Interviewer: The target is a bacterial JAB domain-containing protein: MKRKIILNGRVLDKIAELTRKYNEVENGGLIYGRMNPKWVHIFDVSDAGKHAKRSRSGVIFDTEYLIQYTNQKLKEDLFVIGTWHSHPTGYSLYPSSIDKNTMQKINKRFDPLHYPVFMITKWESNKLYFNLYEINEDNRISEILLYEIVE

The starting design is a 93-residue minibinder: MSEDEKLKKEIKELGERILARALKYVEEEDFDAADEILSVFRILRDLLGGDYESEAVREYAKKVDEEFLKIIDEYVEEVEKRKGIKFRSKRRR

Predicted starting complex, target first:
Amino acid sequence: MKRKIILNGRVLDKIAELTRKYNEVENGGLIYGRMNPKWVHIFDVSDAGKHAKRSRSGVIFDTEYLIQYTNQKLKEDLFVIGTWHSHPTGYSLYPSSIDKNTMQKINKRFDPLHYPVFMITKWESNKLYFNLYEINEDNRISEILLYEIVE
Amino acid sequence: MSEDEKLKKEIKELGERILARALKYVEEEDFDAADEILSVFRILRDLLGGDYESEAVREYAKKVDEEFLKIIDEYVEEVEKRKGIKFRSKRRR
Repeated sequence: MKRKIILNGRVLDKIAELTRKYNEVENGGLIYGRMNPKWVHIFDVSDAGKHAKRSRSGVIFDTEYLIQYTNQKLKEDLFVIGTWHSHPTGYSLYPSSIDKNTMQKINKRFDPLHYPVFMITKWESNKLYFNLYEINEDNRISEILLYEIVE
Repeated sequence: MSEDEKLKKEIKELGERILARALKYVEEEDFDAADEILSVFRILRDLLGGDYESEAVREYAKKVDEEFLKIIDEYVEEVEKRKGIKFRSKRRR
């Protein structure tokens, strides 16, 4: 059964700004929202934090920042439901082998019916591009094509 | 306090909030919400246990997660017994 992804338009605006701001390296963070077996609703994303280490091949998140951000989202009844990261301008939106391994590791920790969503973004030609991914039952990456942007 | 001790304190406090919410959801029989929130700590544990922090902080996060999972499992069994229900994480999608 395929889940439908619901994205608030303001979340895409935030991701676009965070992707554009660091378009020569990778940026990223956590995805926050709610989910059940039928849908995933993305309400917010974090940045990587002011002490994050960003390079062309990866981003190491600021742990203290993520803990604090996650605590604040819990007060709003929003949970960590995935991760996002950007690729530099000129790079593919497809996950690298390292990305796939990371997504598989994270997915292993989730309940089989409440499993994470992953987003890869880039800023190119003055526009945000993104793909959504999940790990399927065969432990392979699968692109999520069923999504809706809402206000 | 040291940077490691500060992080350990923050990890424990976040875990306690997640645990408290999960126990409340189990008591309310909102098992979807309980399953949903338990995954939050696990993703943070993997991020905290990666290349970000010292080995001491990573081992602490693992210990906290294991302790909280045990508490959750015991509470779920208690609630199932008391209410005559079966709360089970589905193993397949």

Where do they meet?

Designer: The binder's first helix lies along the target helix bearing Glu64, Ile67 and Asn71. Its second crosses the target's strand residues Phe79 and Val80 and the loop around Arg109. All structures and outcomes here are computed, with no experiment behind them.

Interviewer: Each variant faces the best design so far, the incumbent. Would L14F make the complex more or less stable?

Designer: Far less stable, the prediction says. Leu14, in the first helix, rests against the target's Ile67, Thr70 and Asn71. With phenylalanine, no reliable binding arrangement emerges, perhaps because the ring is too bulky.

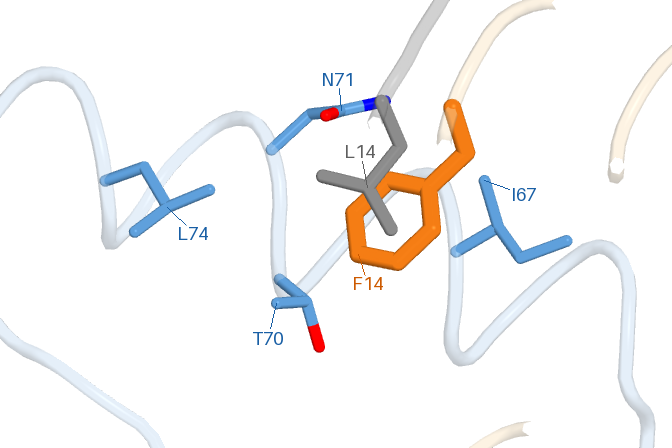
L14F beside the target's Ile67, Thr70, Asn71 and Leu74, with the old side chain gray, the new one orange and target residues blue. In every panel, a dashed line is a polar contact in that particular model; only those that persist from model to model count as bonds in the text.

Interviewer: Is R42E favourable for binding?

Designer: It is predicted to be unfavourable. Arg42, in the second helix, lies against the target's Arg109 and hydrogen-bonds to its backbone. Glutamate cannot donate that bond, and the variant's placement becomes uncertain.

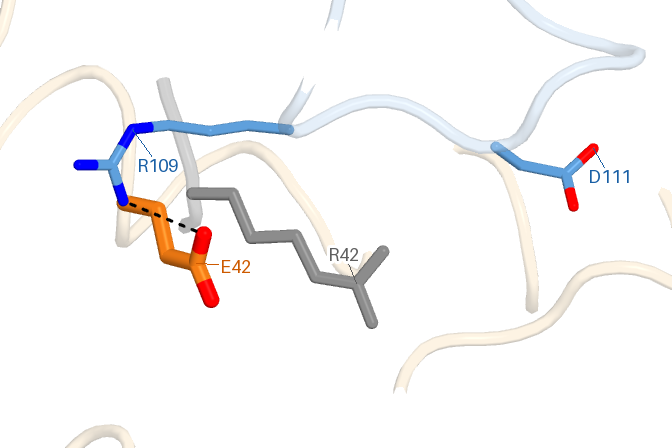
R42E with the target's Arg109 and Asp111.

Interviewer: Is the I11L version a better binder than the incumbent?

Designer: A poorer one, as modelled. Ile11, in the first helix, only grazes the target's Ile67. Leucine makes fuller contact, but the binder's Leu48 loses its own contact with Ile67, so the two may compete.

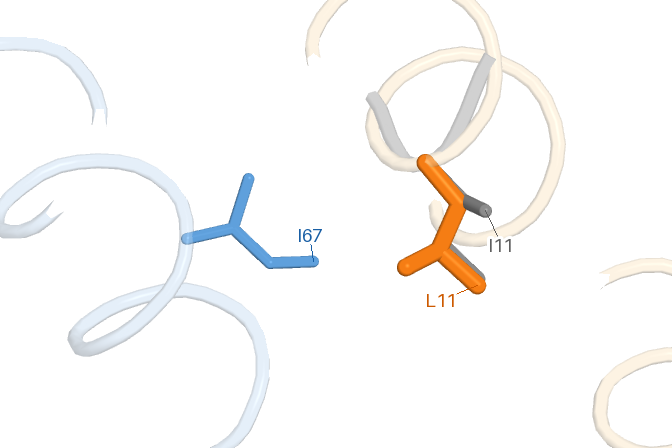
I11L with the target's Ile67.

Interviewer: Would R93F mature affinity?

Designer: It erodes predicted affinity. Arg93, at the binder's tail, touches the target's Tyr115 and hydrogen-bonds to the Ile135 backbone. Phenylalanine finds no lasting partner, and the binder's Lys6 loses its salt bridge to the target's Glu64.

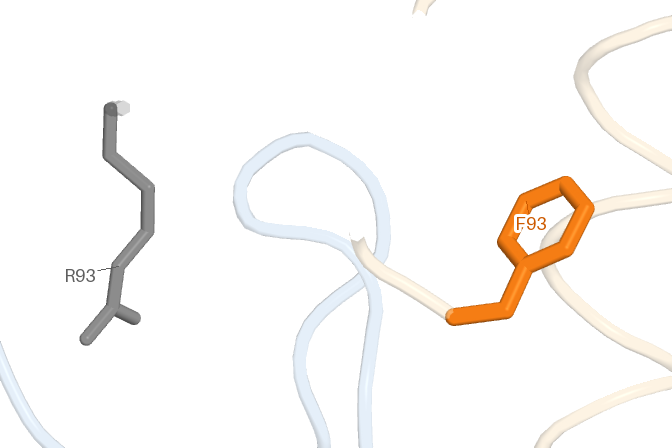
R93F, with the old binder laid onto the new pose and no target residue close enough to draw.

Interviewer: Does I18E gain or lose affinity?

Designer: It loses a great deal of predicted affinity. Ile18, in the first helix, just brushes the target's Leu74, yet glutamate leaves no convincing complex. A charge may be costly in such greasy surroundings, or may disturb the binder's fold.

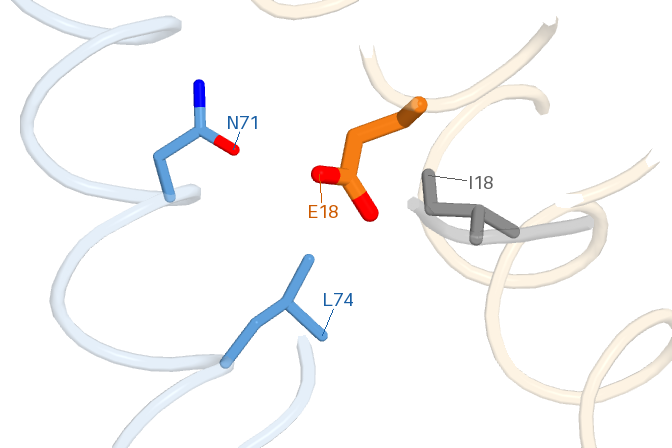
I18E near the target's Asn71 and Leu74, with the variant laid onto the earlier design's pose.

Interviewer: True or false: L48T would outperform the incumbent.

Designer: False, it is expected to do far worse. Leu48, late in the second helix, nestles against the target's Thr63 and Ile67. The threonine variant has no dependable fit, plausibly because threonine is shorter, more polar and less suited to helices.

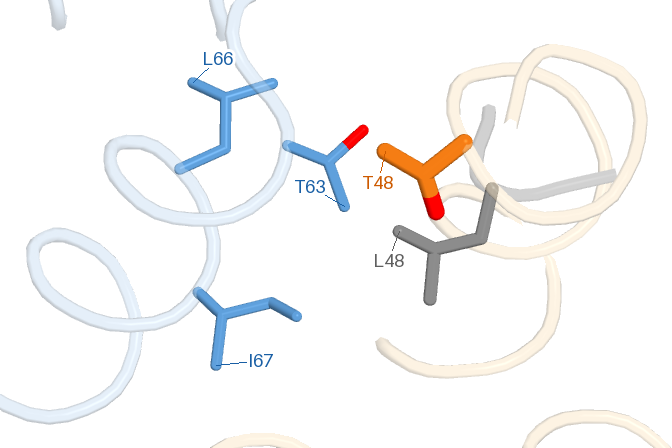
L48T with the target's Thr63, Leu66 and Ile67.

Interviewer: What does L44N do to the stability of the complex?

Designer: It lowers the computed stability. Leu44, in the second helix, contacts the target's Thr70. Asparagine touches Val80 instead, while the binder's Leu14 parts from the target's Ile67. A polar amide probably supports this nonpolar cluster poorly.

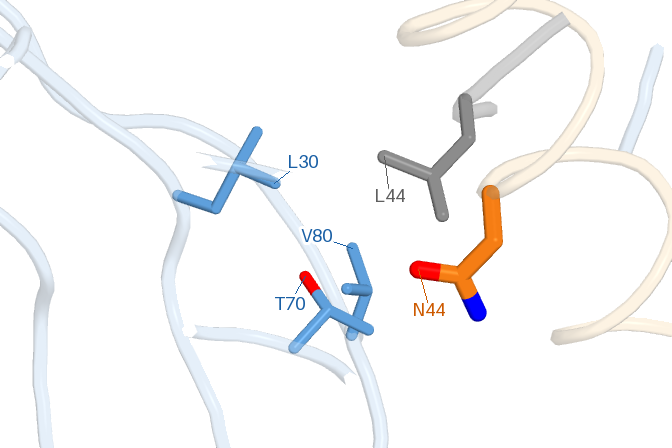
L44N with the target's Leu30, Thr70 and Val80.

Interviewer: Is V40S a favourable swap?

Designer: Strongly favourable in the prediction, and it becomes the incumbent. Val40, in the second helix, sits against the target's Phe79 and Val80. Serine keeps the Phe79 contact and hydrogen-bonds to the Val80 backbone. A small hydroxyl seems to suit this strand by satisfying a backbone group that valine can only cover.

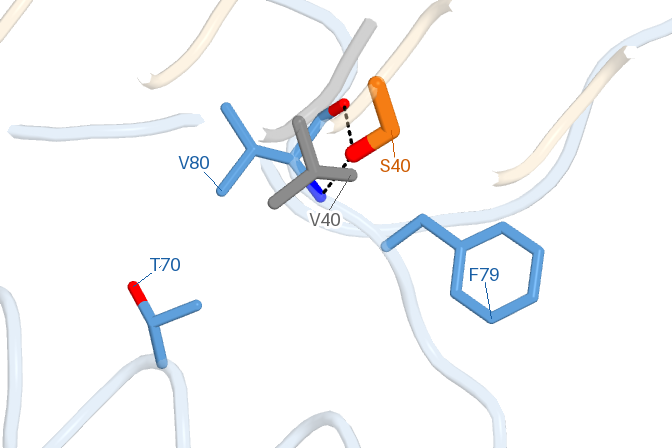
V40S with the target's Thr70, Phe79 and Val80.

Interviewer: Does D51E make a better binder?

Designer: They are on par, as modelled, so Asp51 stays. Neither acid holds a consistent target contact from this position in the loop after the second helix, and contacts gained and lost elsewhere apparently balance.

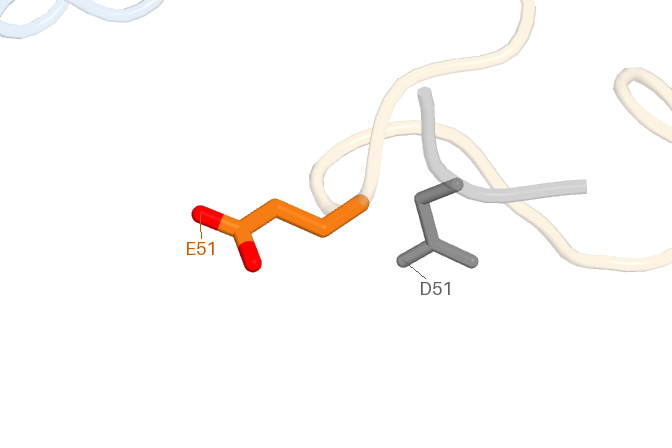
D51E, with no target residue close enough to draw.

Interviewer: Would D46N count as affinity-maturing?

Designer: Yes, predicted affinity rises, and the swap joins V40S. Asp46, in the second helix, now only skims the target's Lys105, Ile106 and Lys108. Asparagine settles against Ile106 and hydrogen-bonds to its backbone. The amide can donate to a carbonyl where aspartate cannot, which may explain the gain.

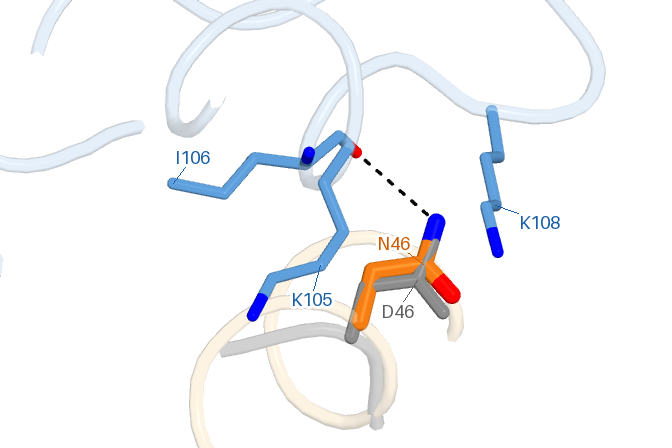
D46N with the target's Lys105, Ile106 and Lys108.

Interviewer: Does L69F gain or lose affinity?

Designer: Neither; computed affinity is about unchanged, and the incumbent stands. At this third-helix position, neither leucine nor phenylalanine engages the target steadily.

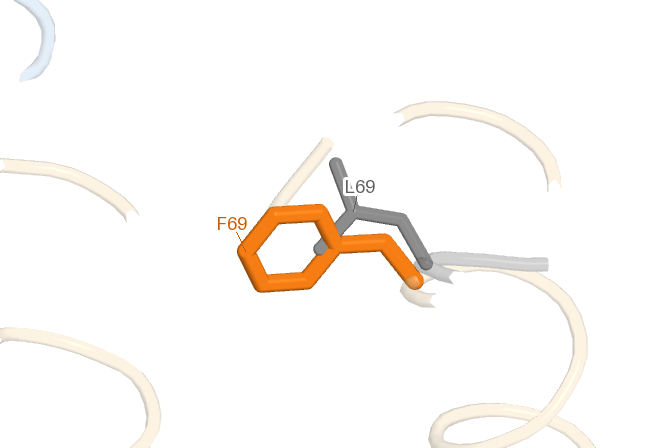
L69F, with no target residue near enough to show.

Interviewer: True or false: R42E, made on the current incumbent, would outperform it.

Designer: False, it is again predicted to underperform. Here the binder's Arg42 has a salt bridge to the target's Asp111 as well as its hold on Arg109. Glutamate gives up the bridge and the backbone hydrogen bond, and scarcely reaches Arg109. Both results suggest this spot prefers a long, positive hydrogen-bond donor.

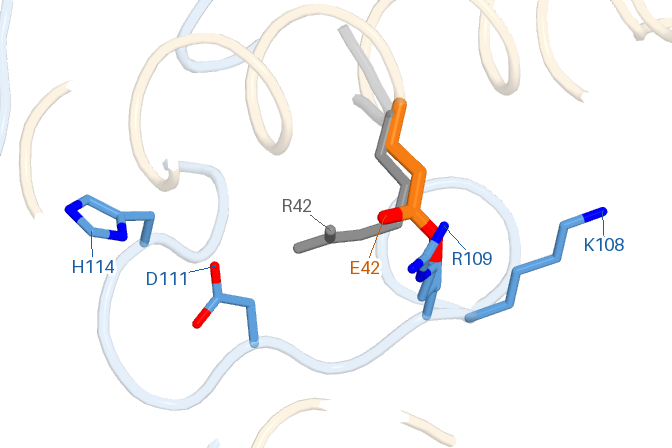
R42E with the target's Lys108, Arg109, Asp111 and His114.

Interviewer: With E53N, is the complex more or less stable?

Designer: More stable, by prediction, and the swap is kept. In the incumbent, the binder's loop residue Glu53 forms a salt bridge with the target's Lys53. Asparagine hydrogen-bonds to the target's Thr63 instead, while the binder's Leu7 and Tyr25 gain contacts with Thr63 and Phe79, respectively. The shorter, neutral side chain may let the whole binder seat better.

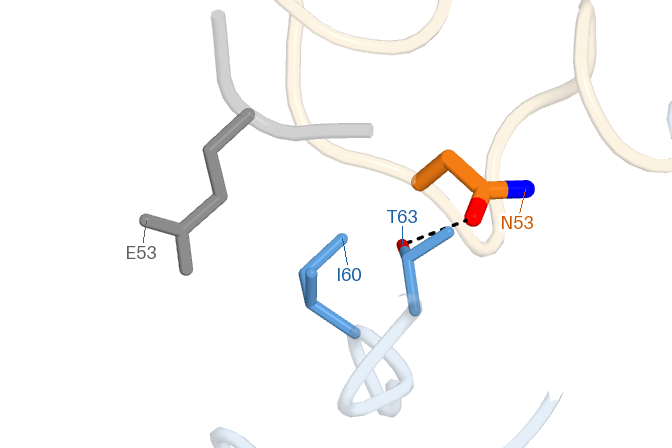
E53N with the target's Ile60 and Thr63, the old binder laid onto the new pose.

Interviewer: Is E10L favourable?

Designer: The modelling says unfavourable. Glu10, in the first helix, sits close to the target's like-charged Glu64. Leucine removes that pairing and touches both Glu64 and Ile67, but the binder's Tyr25 loses the target's Phe79, and its Asp35 and Ser39 lose contacts with His114. The local chemistry doesn't explain the result.

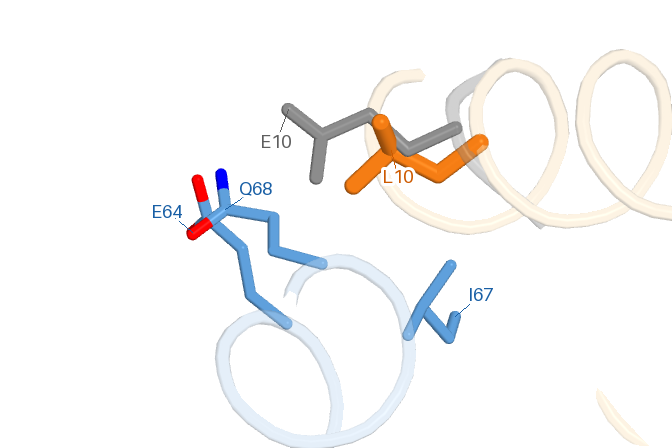
E10L with the target's Glu64, Ile67 and Gln68.

Interviewer: Does Y60F bind better than the incumbent?

Designer: No, it is predicted to bind more poorly. Neither ring at this third-helix position stays in touch with the target. The same Phe79 and His114 contacts disappear as with E10L, so the effect looks indirect, and its cause is unclear.

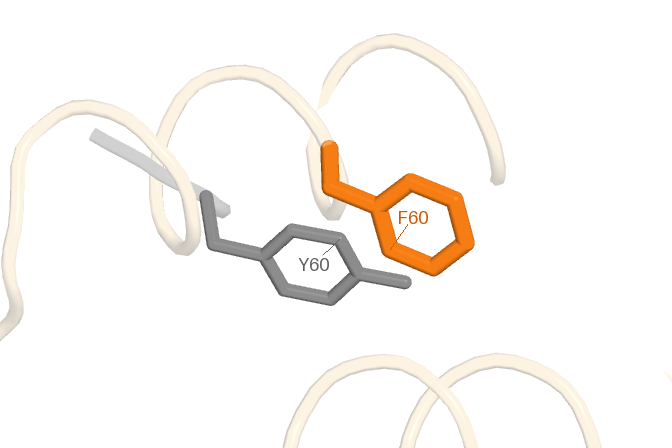
Y60F, with no target residue close enough to draw.

Interviewer: Which design comes out best overall?

Designer: The one carrying V40S, D46N and E53N, whose predicted binding is far better than the start's, with a confidently modelled interface: MSEDEKLKKEIKELGERILARALKYVEEEDFDAADEILSSFRILRNLLGGDYNSEAVREYAKKVDEEFLKIIDEYVEEVEKRKGIKFRSKRRR

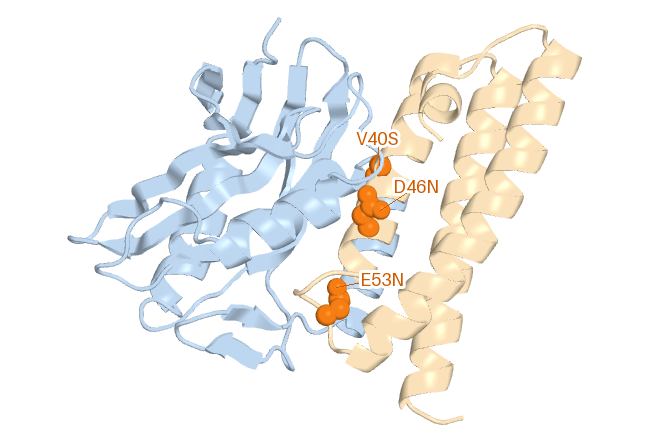
The whole final complex, target pale blue and binder pale orange, with side chains that differ from the start as orange spheres.

Interviewer: What does this target want from a binder?

Designer: The predictions favour aliphatic side chains facing its helix from Thr63 to Leu74: leucine at binder positions 14, 44 and 48, and isoleucine at 11 and 18. They disfavour a bulky ring at 14, polar residues at 44 or 48, and an acid at 18.

They also favour neutral hydrogen bonders: Ser40 for the target's Val80 backbone, Asn46 for the backbone around Ile106, and Asn53 for Thr63. Arginine is preferred to glutamate at 42, facing the target's Arg109 and Asp111.

In the final model, the binder's Arg21 and Glu36 add salt bridges to the target's Asp77 and Arg34, and its Tyr52 lies against Phe61, though no swap tests these. Finally, the predictions favour leaving the binder's Glu10, Tyr60 and Arg93 in place: neither removing a like-charge pairing nor changing a peripheral residue is automatically safe.